Nanobody design against Bacillus subtilis probable flavodoxin 2

The target was probable flavodoxin 2 from Bacillus subtilis.

Target sequence: MAKILLVYATMSGNTEAMADLIEKGLQEALAEVDRFEAMDIDDAQLFTDYDHVIMGTYTWGDGDLPDEFLDLVEDMEEIDFSGKTCAVFGSGDTAYEFFCGAVDTLEAKIKERGGDIVLPSVKIENNPEGEEEEELINFGRQFAKKSGCAV

Starting nanobody, numbered sequentially along the chain: QVQLVESGGGLVQPGGSLRLSCVASGFTFNPDTRVVMGWFRQAPGKEREGLSRIIVNGPPDTSYSDSVKGRFTISRDNAKNTVYLQMNSLKPEDTAVYYCARNDYDERTKRAKLYWGQGTQVTVSS

Structure prediction before any mutation:
Amino acid sequence: MAKILLVYATMSGNTEAMADLIEKGLQEALAEVDRFEAMDIDDAQLFTDYDHVIMGTYTWGDGDLPDEFLDLVEDMEEIDFSGKTCAVFGSGDTAYEFFCGAVDTLEAKIKERGGDIVLPSVKIENNPEGEEEEELINFGRQFAKKSGCAV
Amino acid sequence: QVQLVESGGGLVQPGGSLRLSCVASGFTFNPDTRVVMGWFRQAPGKEREGLSRIIVNGPPDTSYSDSVKGRFTISRDNAKNTVYLQMNSLKPEDTAVYYCARNDYDERTKRAKLYWGQGTQVTVSS
């Protein structure tokens, strides 16, 4: 049974809170998860060990990926994502013109590398609250089901 | 130490029934831990397949894969730390090693830990 890779970048804890809820949903589906912050990934070859990848990012001001994801995305140019099931989530601030623009950028990069985005991306303003918490738990459950790693 | 032990496997004719049991031992009760248990199987030359799961320390919500829905039923007996899989209308393609799994999510640390049993063989043959 293949493990699910959960990678995220966080600055103020919002994206980390989202990752926590997604992991809860993955647990409910009996999926096995390896979880990393993007800044802790030394070698993008890590992705070659996984057929199922969830990536989460925050967005700053102009819709750009955070620095810790820029290096990783650059290294992804050498990684084939064909055959991988993927999903993306993130946090942002609706006061900015490009709400969660980094999520869209990451999604596009995964597709460019041949990855299969199997769920609509989840974009949350700031910290997840109320019904957003259940949405993120369900996102985890549904990803595990789509990956064939769980019930 | 923690352990999941499956039993109840064996040889059965097509159309027959079996009931698998999984006894959990060595796990410390923790009100901050959400516990889910379930069943997987692996046939020769195939990847491990998830069959069913049940929430253990809360309302007993269940889920089934399409391949076994309507034929298999998961249940629990928390007093015995046991989860069961009732398998009806068995077919030759149900032949596999069946594994119990338990996933503990610690609400305090926000991390999950998945545990596996050693497996029990089920053979469906005429």

All structures and binding effects here were computed, and experiments might show otherwise.

The first variant changed Leu114 to Val in the binder's CDR3, and the predicted interface was less stable than at the start. Leucine had rested against target Glu32. With valine, the binder could not be placed reliably, so no contacts explained the loss. Leucine stayed.

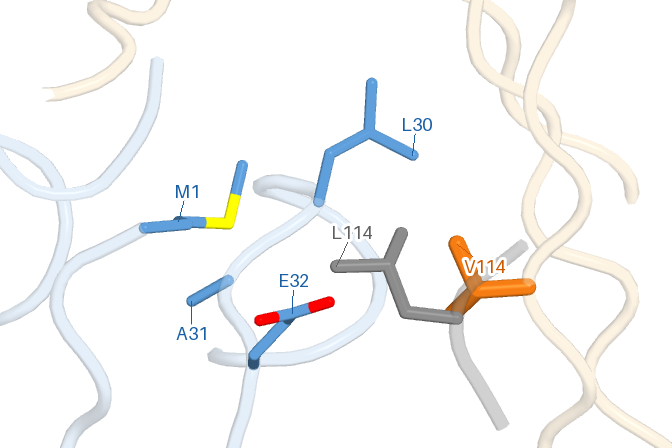
Leu114 to Val, with the old side chain in gray, the new one in orange, and target Met1, Leu30, Ala31 and Glu32 in blue. The close-ups each come from a single predicted structure, whose polar contacts are dashed; the text goes by what most predictions agree on, which may be fewer bonds.

With Arg34 to Glu in CDR1, plus Tyr105 to Trp and Leu114 to Val in CDR3, the binder was predicted to bind less readily. Arg34 had formed a salt bridge with target Glu28, and Tyr105 had lain against the target helix at Glu23, Lys24 and Gln27. The new pose was uncertain, and no single mutation could be blamed. The starting design stood.

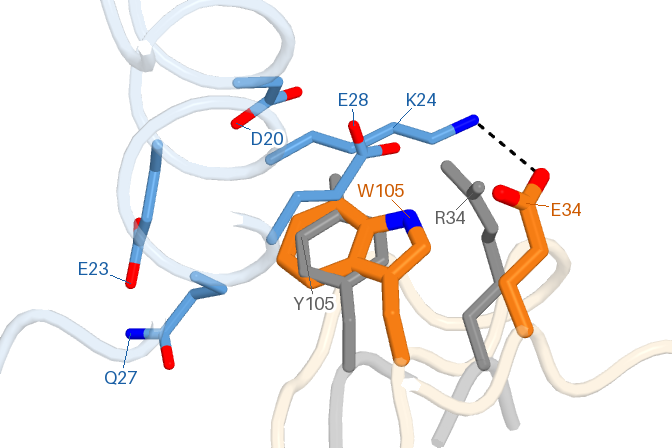
Tyr105 to Trp and Arg34 to Glu, beside target Asp20, Glu23, Lys24, Gln27 and Glu28.

With Ala112 to Ser in CDR3, the binder's hold was expected to tighten. Serine kept alanine's packing against target Gln27, but a backbone hydrogen bond to target Glu23 disappeared, as did the bond from binder Arg53 to the backbone of target Glu28. These contacts did not explain the gain. The variant became the best design so far.

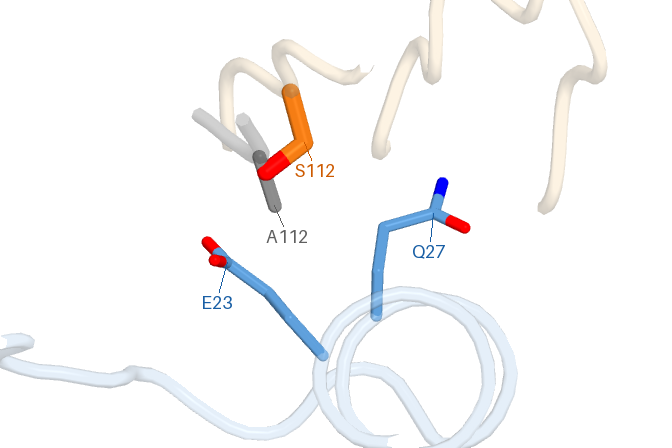
Ala112 to Ser, beside target Glu23 and Gln27.

Tyr105 to Trp, added alone to that design, was computed to be beneficial and was kept. Tyrosine had by then touched target Lys24 and Gln27, whereas tryptophan also reached Asp20 and Glu23. The larger ring probably covered more of the carbon-rich stems of these polar helix side chains. Binder Arg53 also regained its bond to target Glu28.

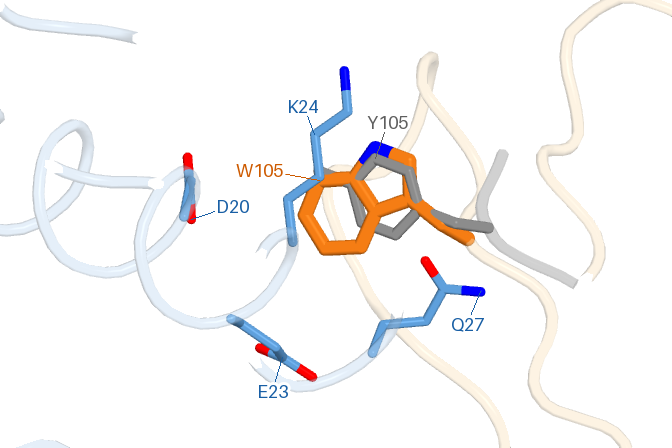
Tyr105 to Trp, beside target Asp20, Glu23, Lys24 and Gln27.

Val35 to Thr in CDR1, with Asp104 to Pro and Leu114 to Val in CDR3, seemed to help predicted binding slightly. Positions 35 and 104 only grazed target Gln27 before and after. Val114 still met target Glu32, which gained a hydrogen bond from binder Trp116, while Trp105 lost contact with target Asp20. All three mutations were carried forward, although this variant did not separate their effects.

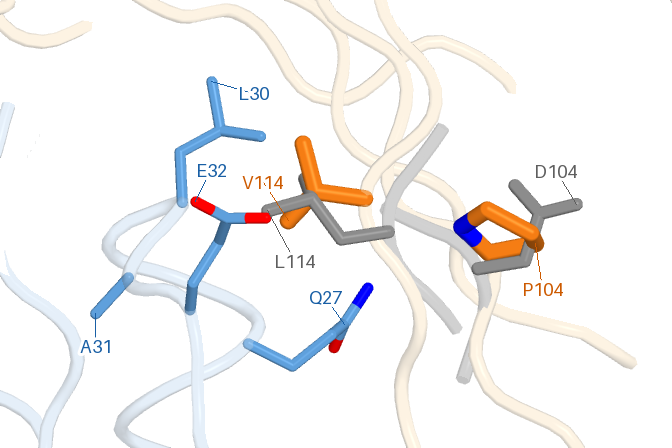
Leu114 to Val and Asp104 to Pro, with target Gln27, Leu30, Ala31 and Glu32.

After Pro104 to Leu, the modelled interface was far less stable than in the best design so far. Leucine made no consistent target contact. Binder Arg34 lost both its backbone hydrogen bond to target Gln27 and its salt bridge to target Glu28. Proline had scarcely touched the target, so its rigid ring may have mattered by shaping CDR3. It was retained.

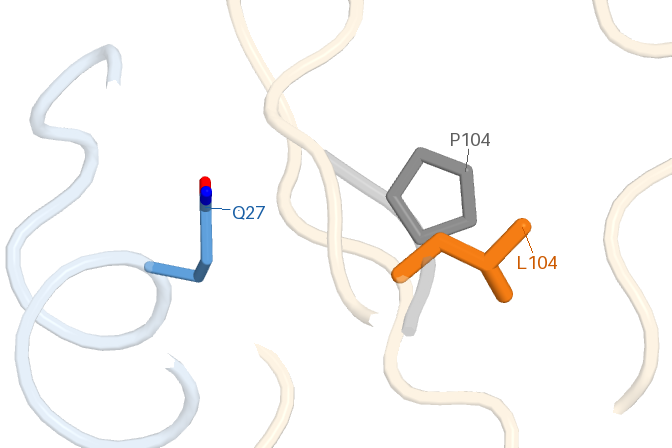
Pro104 to Leu, near target Gln27.

Reverting Trp105 to Tyr gave a binder predicted to bind much less readily. Tyrosine kept contact with target Lys24 and Gln27 but lost Glu23, and binder Arg34 lost its backbone bond to target Gln27. This supported the idea that the helix suited a broader ring, and tryptophan stayed.

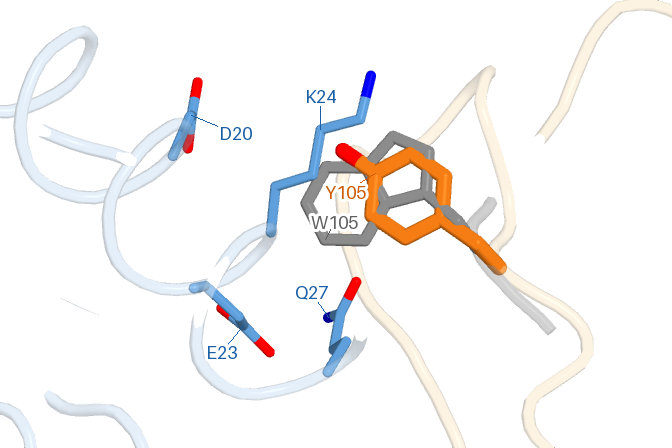
Trp105 to Tyr, beside target Asp20, Glu23, Lys24 and Gln27.

With Val36 to Met in CDR1, the binder's hold was expected to loosen. Valine had nestled against target Gln27, Glu28 and Leu30, where the helix gave way to a loop, but methionine touched only Glu28. A short, branched side chain apparently fitted this corner better than a long, flexible one. The mutation was dropped.

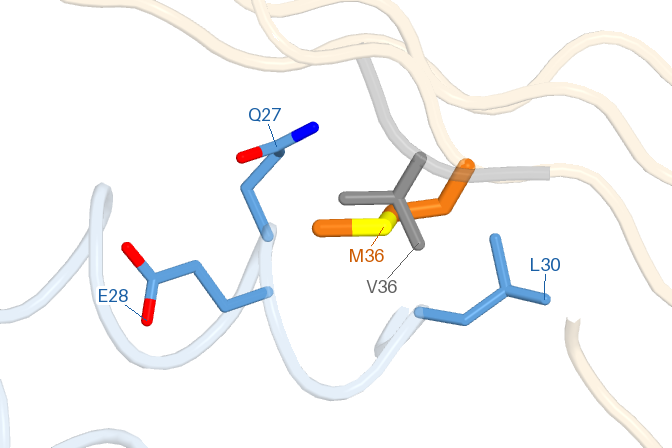
Val36 to Met, beside target Gln27, Glu28 and Leu30.

The Ser112 to Asn variant was computed to be strongly detrimental. In the best design so far, serine made both backbone and side-chain hydrogen bonds to target Glu23. Asparagine kept only the backbone one, although it added contact with target Val33 and a bond to the backbone of target Ala31. Binder Arg34 and Arg53 lost their hydrogen bonds to the helix, suggesting that the larger side chain shifted the binder. Serine stayed.

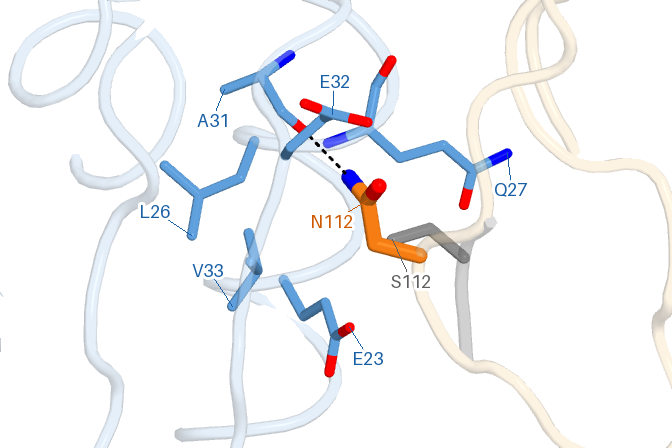
Ser112 to Asn, among target Glu23, Leu26, Gln27, Ala31, Glu32 and Val33.

Reverting Val114 to Leu seemed to hurt predicted binding, so valine remained. Both residues lay against target Glu32, but with leucine, binder Trp116 lost its packing and hydrogen bond there. The smaller valine may have left room for that framework tryptophan. Since valine had been unfavorable in the starting design, its value appeared to depend on the other mutations.

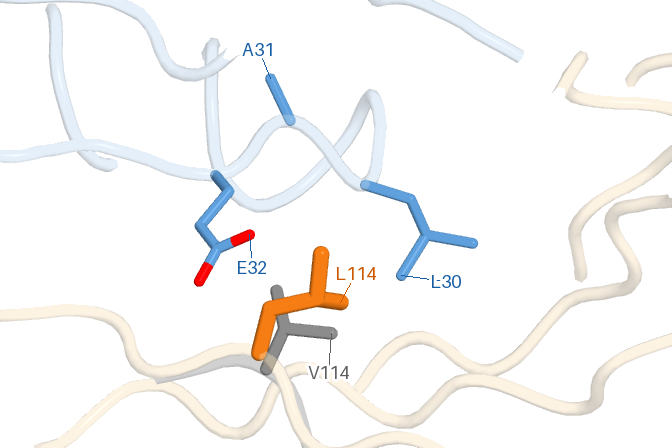
Val114 to Leu, beside target Leu30, Ala31 and Glu32.

After Arg34 to Glu alone, the predicted interface was slightly more stable, and the mutation was kept. The backbone bond to target Gln27 survived, while the salt bridge switched from target Glu28 to Lys24. With opposite charges neighboring each other on this helix, glutamate also sat near the like charge of Glu28, which may have limited the gain.

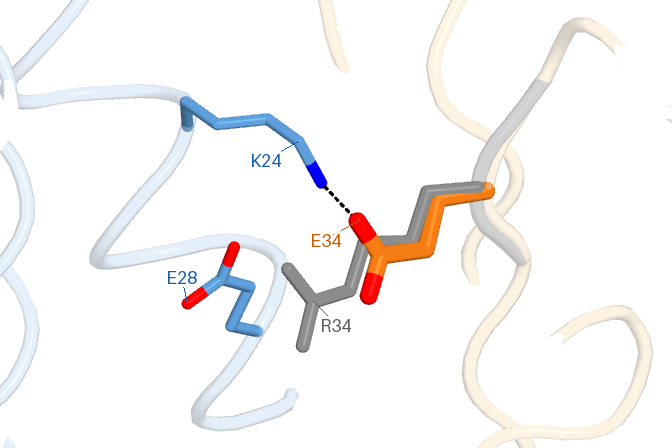
Arg34 to Glu, beside target Lys24 and Glu28.

With Glu34 to Ala and Thr35 to Asn in CDR1, plus Ala101 to Val in CDR3, the binder was predicted to bind far less readily. Ala34 lost the salt bridge to target Lys24 and the backbone bond to target Gln27, while position 35 remained peripheral. Val101, despite its size, only brushed target Leu30, against which alanine had packed. Any of the three could have contributed, and none was kept.

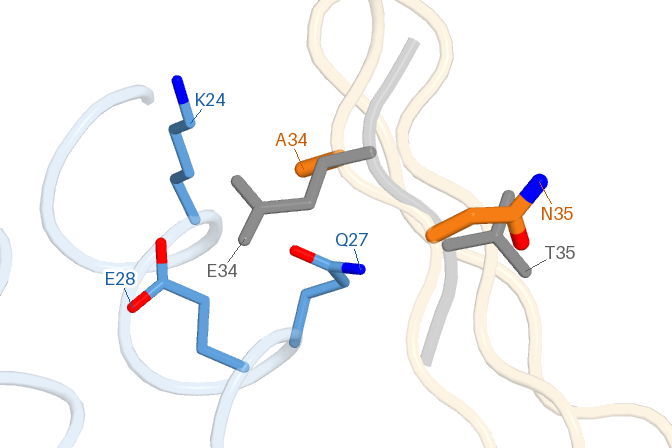
Glu34 to Ala and Thr35 to Asn, near target Lys24, Gln27 and Glu28.

With Ile55 to Thr in CDR2, the binder's hold was expected to tighten slightly. Neither residue made lasting contact with the target, although nearby binder Arg53 gained packing against target Ala29. Any benefit was probably indirect. This became the best design so far.

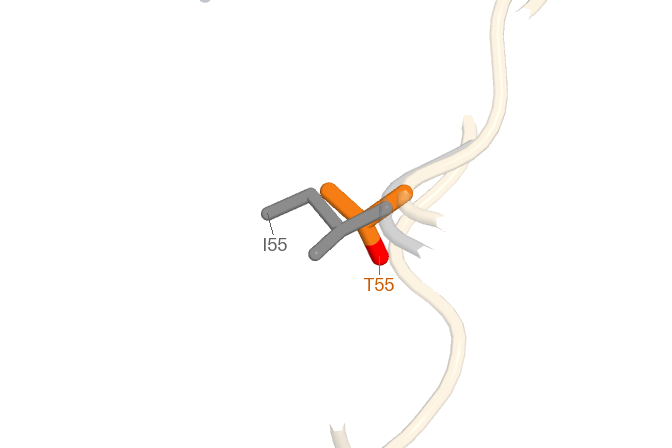
Ile55 to Thr, with no target residue close enough to be drawn.

Trp105 to Tyr, tried in this newer background, was computed to be strongly detrimental. Tyrosine bonded to the backbone of target Asp20 but again lost contact with target Glu23. Target Lys24 also swapped its salt-bridge partner from binder Glu34 to Glu107. The added hydrogen bond apparently could not replace the coverage of tryptophan, which was retained.

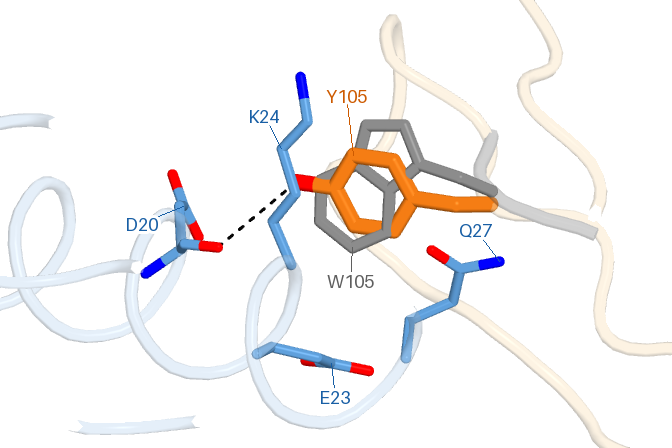
Trp105 to Tyr, with target Asp20, Glu23, Lys24 and Gln27.

Glu34 to Ser, Thr35 to Ile and Pro104 to Asp together seemed to hurt predicted binding. Ser34 kept the backbone bond to target Gln27 but gave up the salt bridge to target Lys24. Positions 35 and 104 still only skimmed Gln27. Losing the charge pair or the proline's rigidity could have mattered, but their effects were not separated. The variant was set aside.

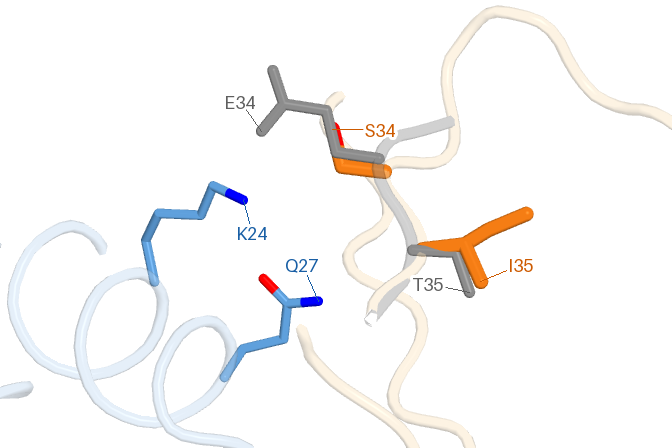
Glu34 to Ser and Thr35 to Ile, near target Lys24 and Gln27.

The best design overall carried Arg34 to Glu, Val35 to Thr, Ile55 to Thr, Asp104 to Pro, Tyr105 to Trp, Ala112 to Ser and Leu114 to Val. Its predicted binding was far better than at the start, and its interface was modelled with confidence.

Final sequence: QVQLVESGGGLVQPGGSLRLSCVASGFTFNPDTETVMGWFRQAPGKEREGLSRITVNGPPDTSYSDSVKGRFTISRDNAKNTVYLQMNSLKPEDTAVYYCARNPWDERTKRSKVYWGQGTQVTVSS

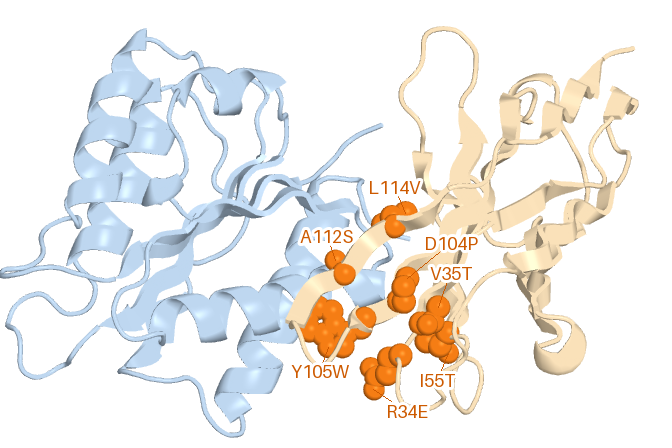
The whole final complex, with the target in pale blue, the binder in pale orange, and side chains that differ from the start as orange spheres.

The predictions favored a binder that closely covered the target helix from Asp20 to Ala29 and the loop and strand after it. The clearest preferences lay in CDR3: a broad tryptophan at 105 over target Glu23, Lys24 and Gln27, a small hydrogen-bonding serine at 112 beside target Glu23, and proline over leucine at 104. Compact valines suited position 36 near target Leu30 and, in the improved background, position 114 beside binder Trp116 at target Glu32. Glutamate at 34, paired with target Lys24, and threonine at 55 were mild preferences.

Several unchanged binder residues also carried the modelled interface, including Phe40 and Ala101 on target Leu30, Asn103 on Gln27, Arg53 on Glu28 and Arg111 on Asp20, though none was varied alone. The predictions argued against a smaller ring at 105, longer side chains at 36 or 112, and assuming that a residue with little target contact was free to change.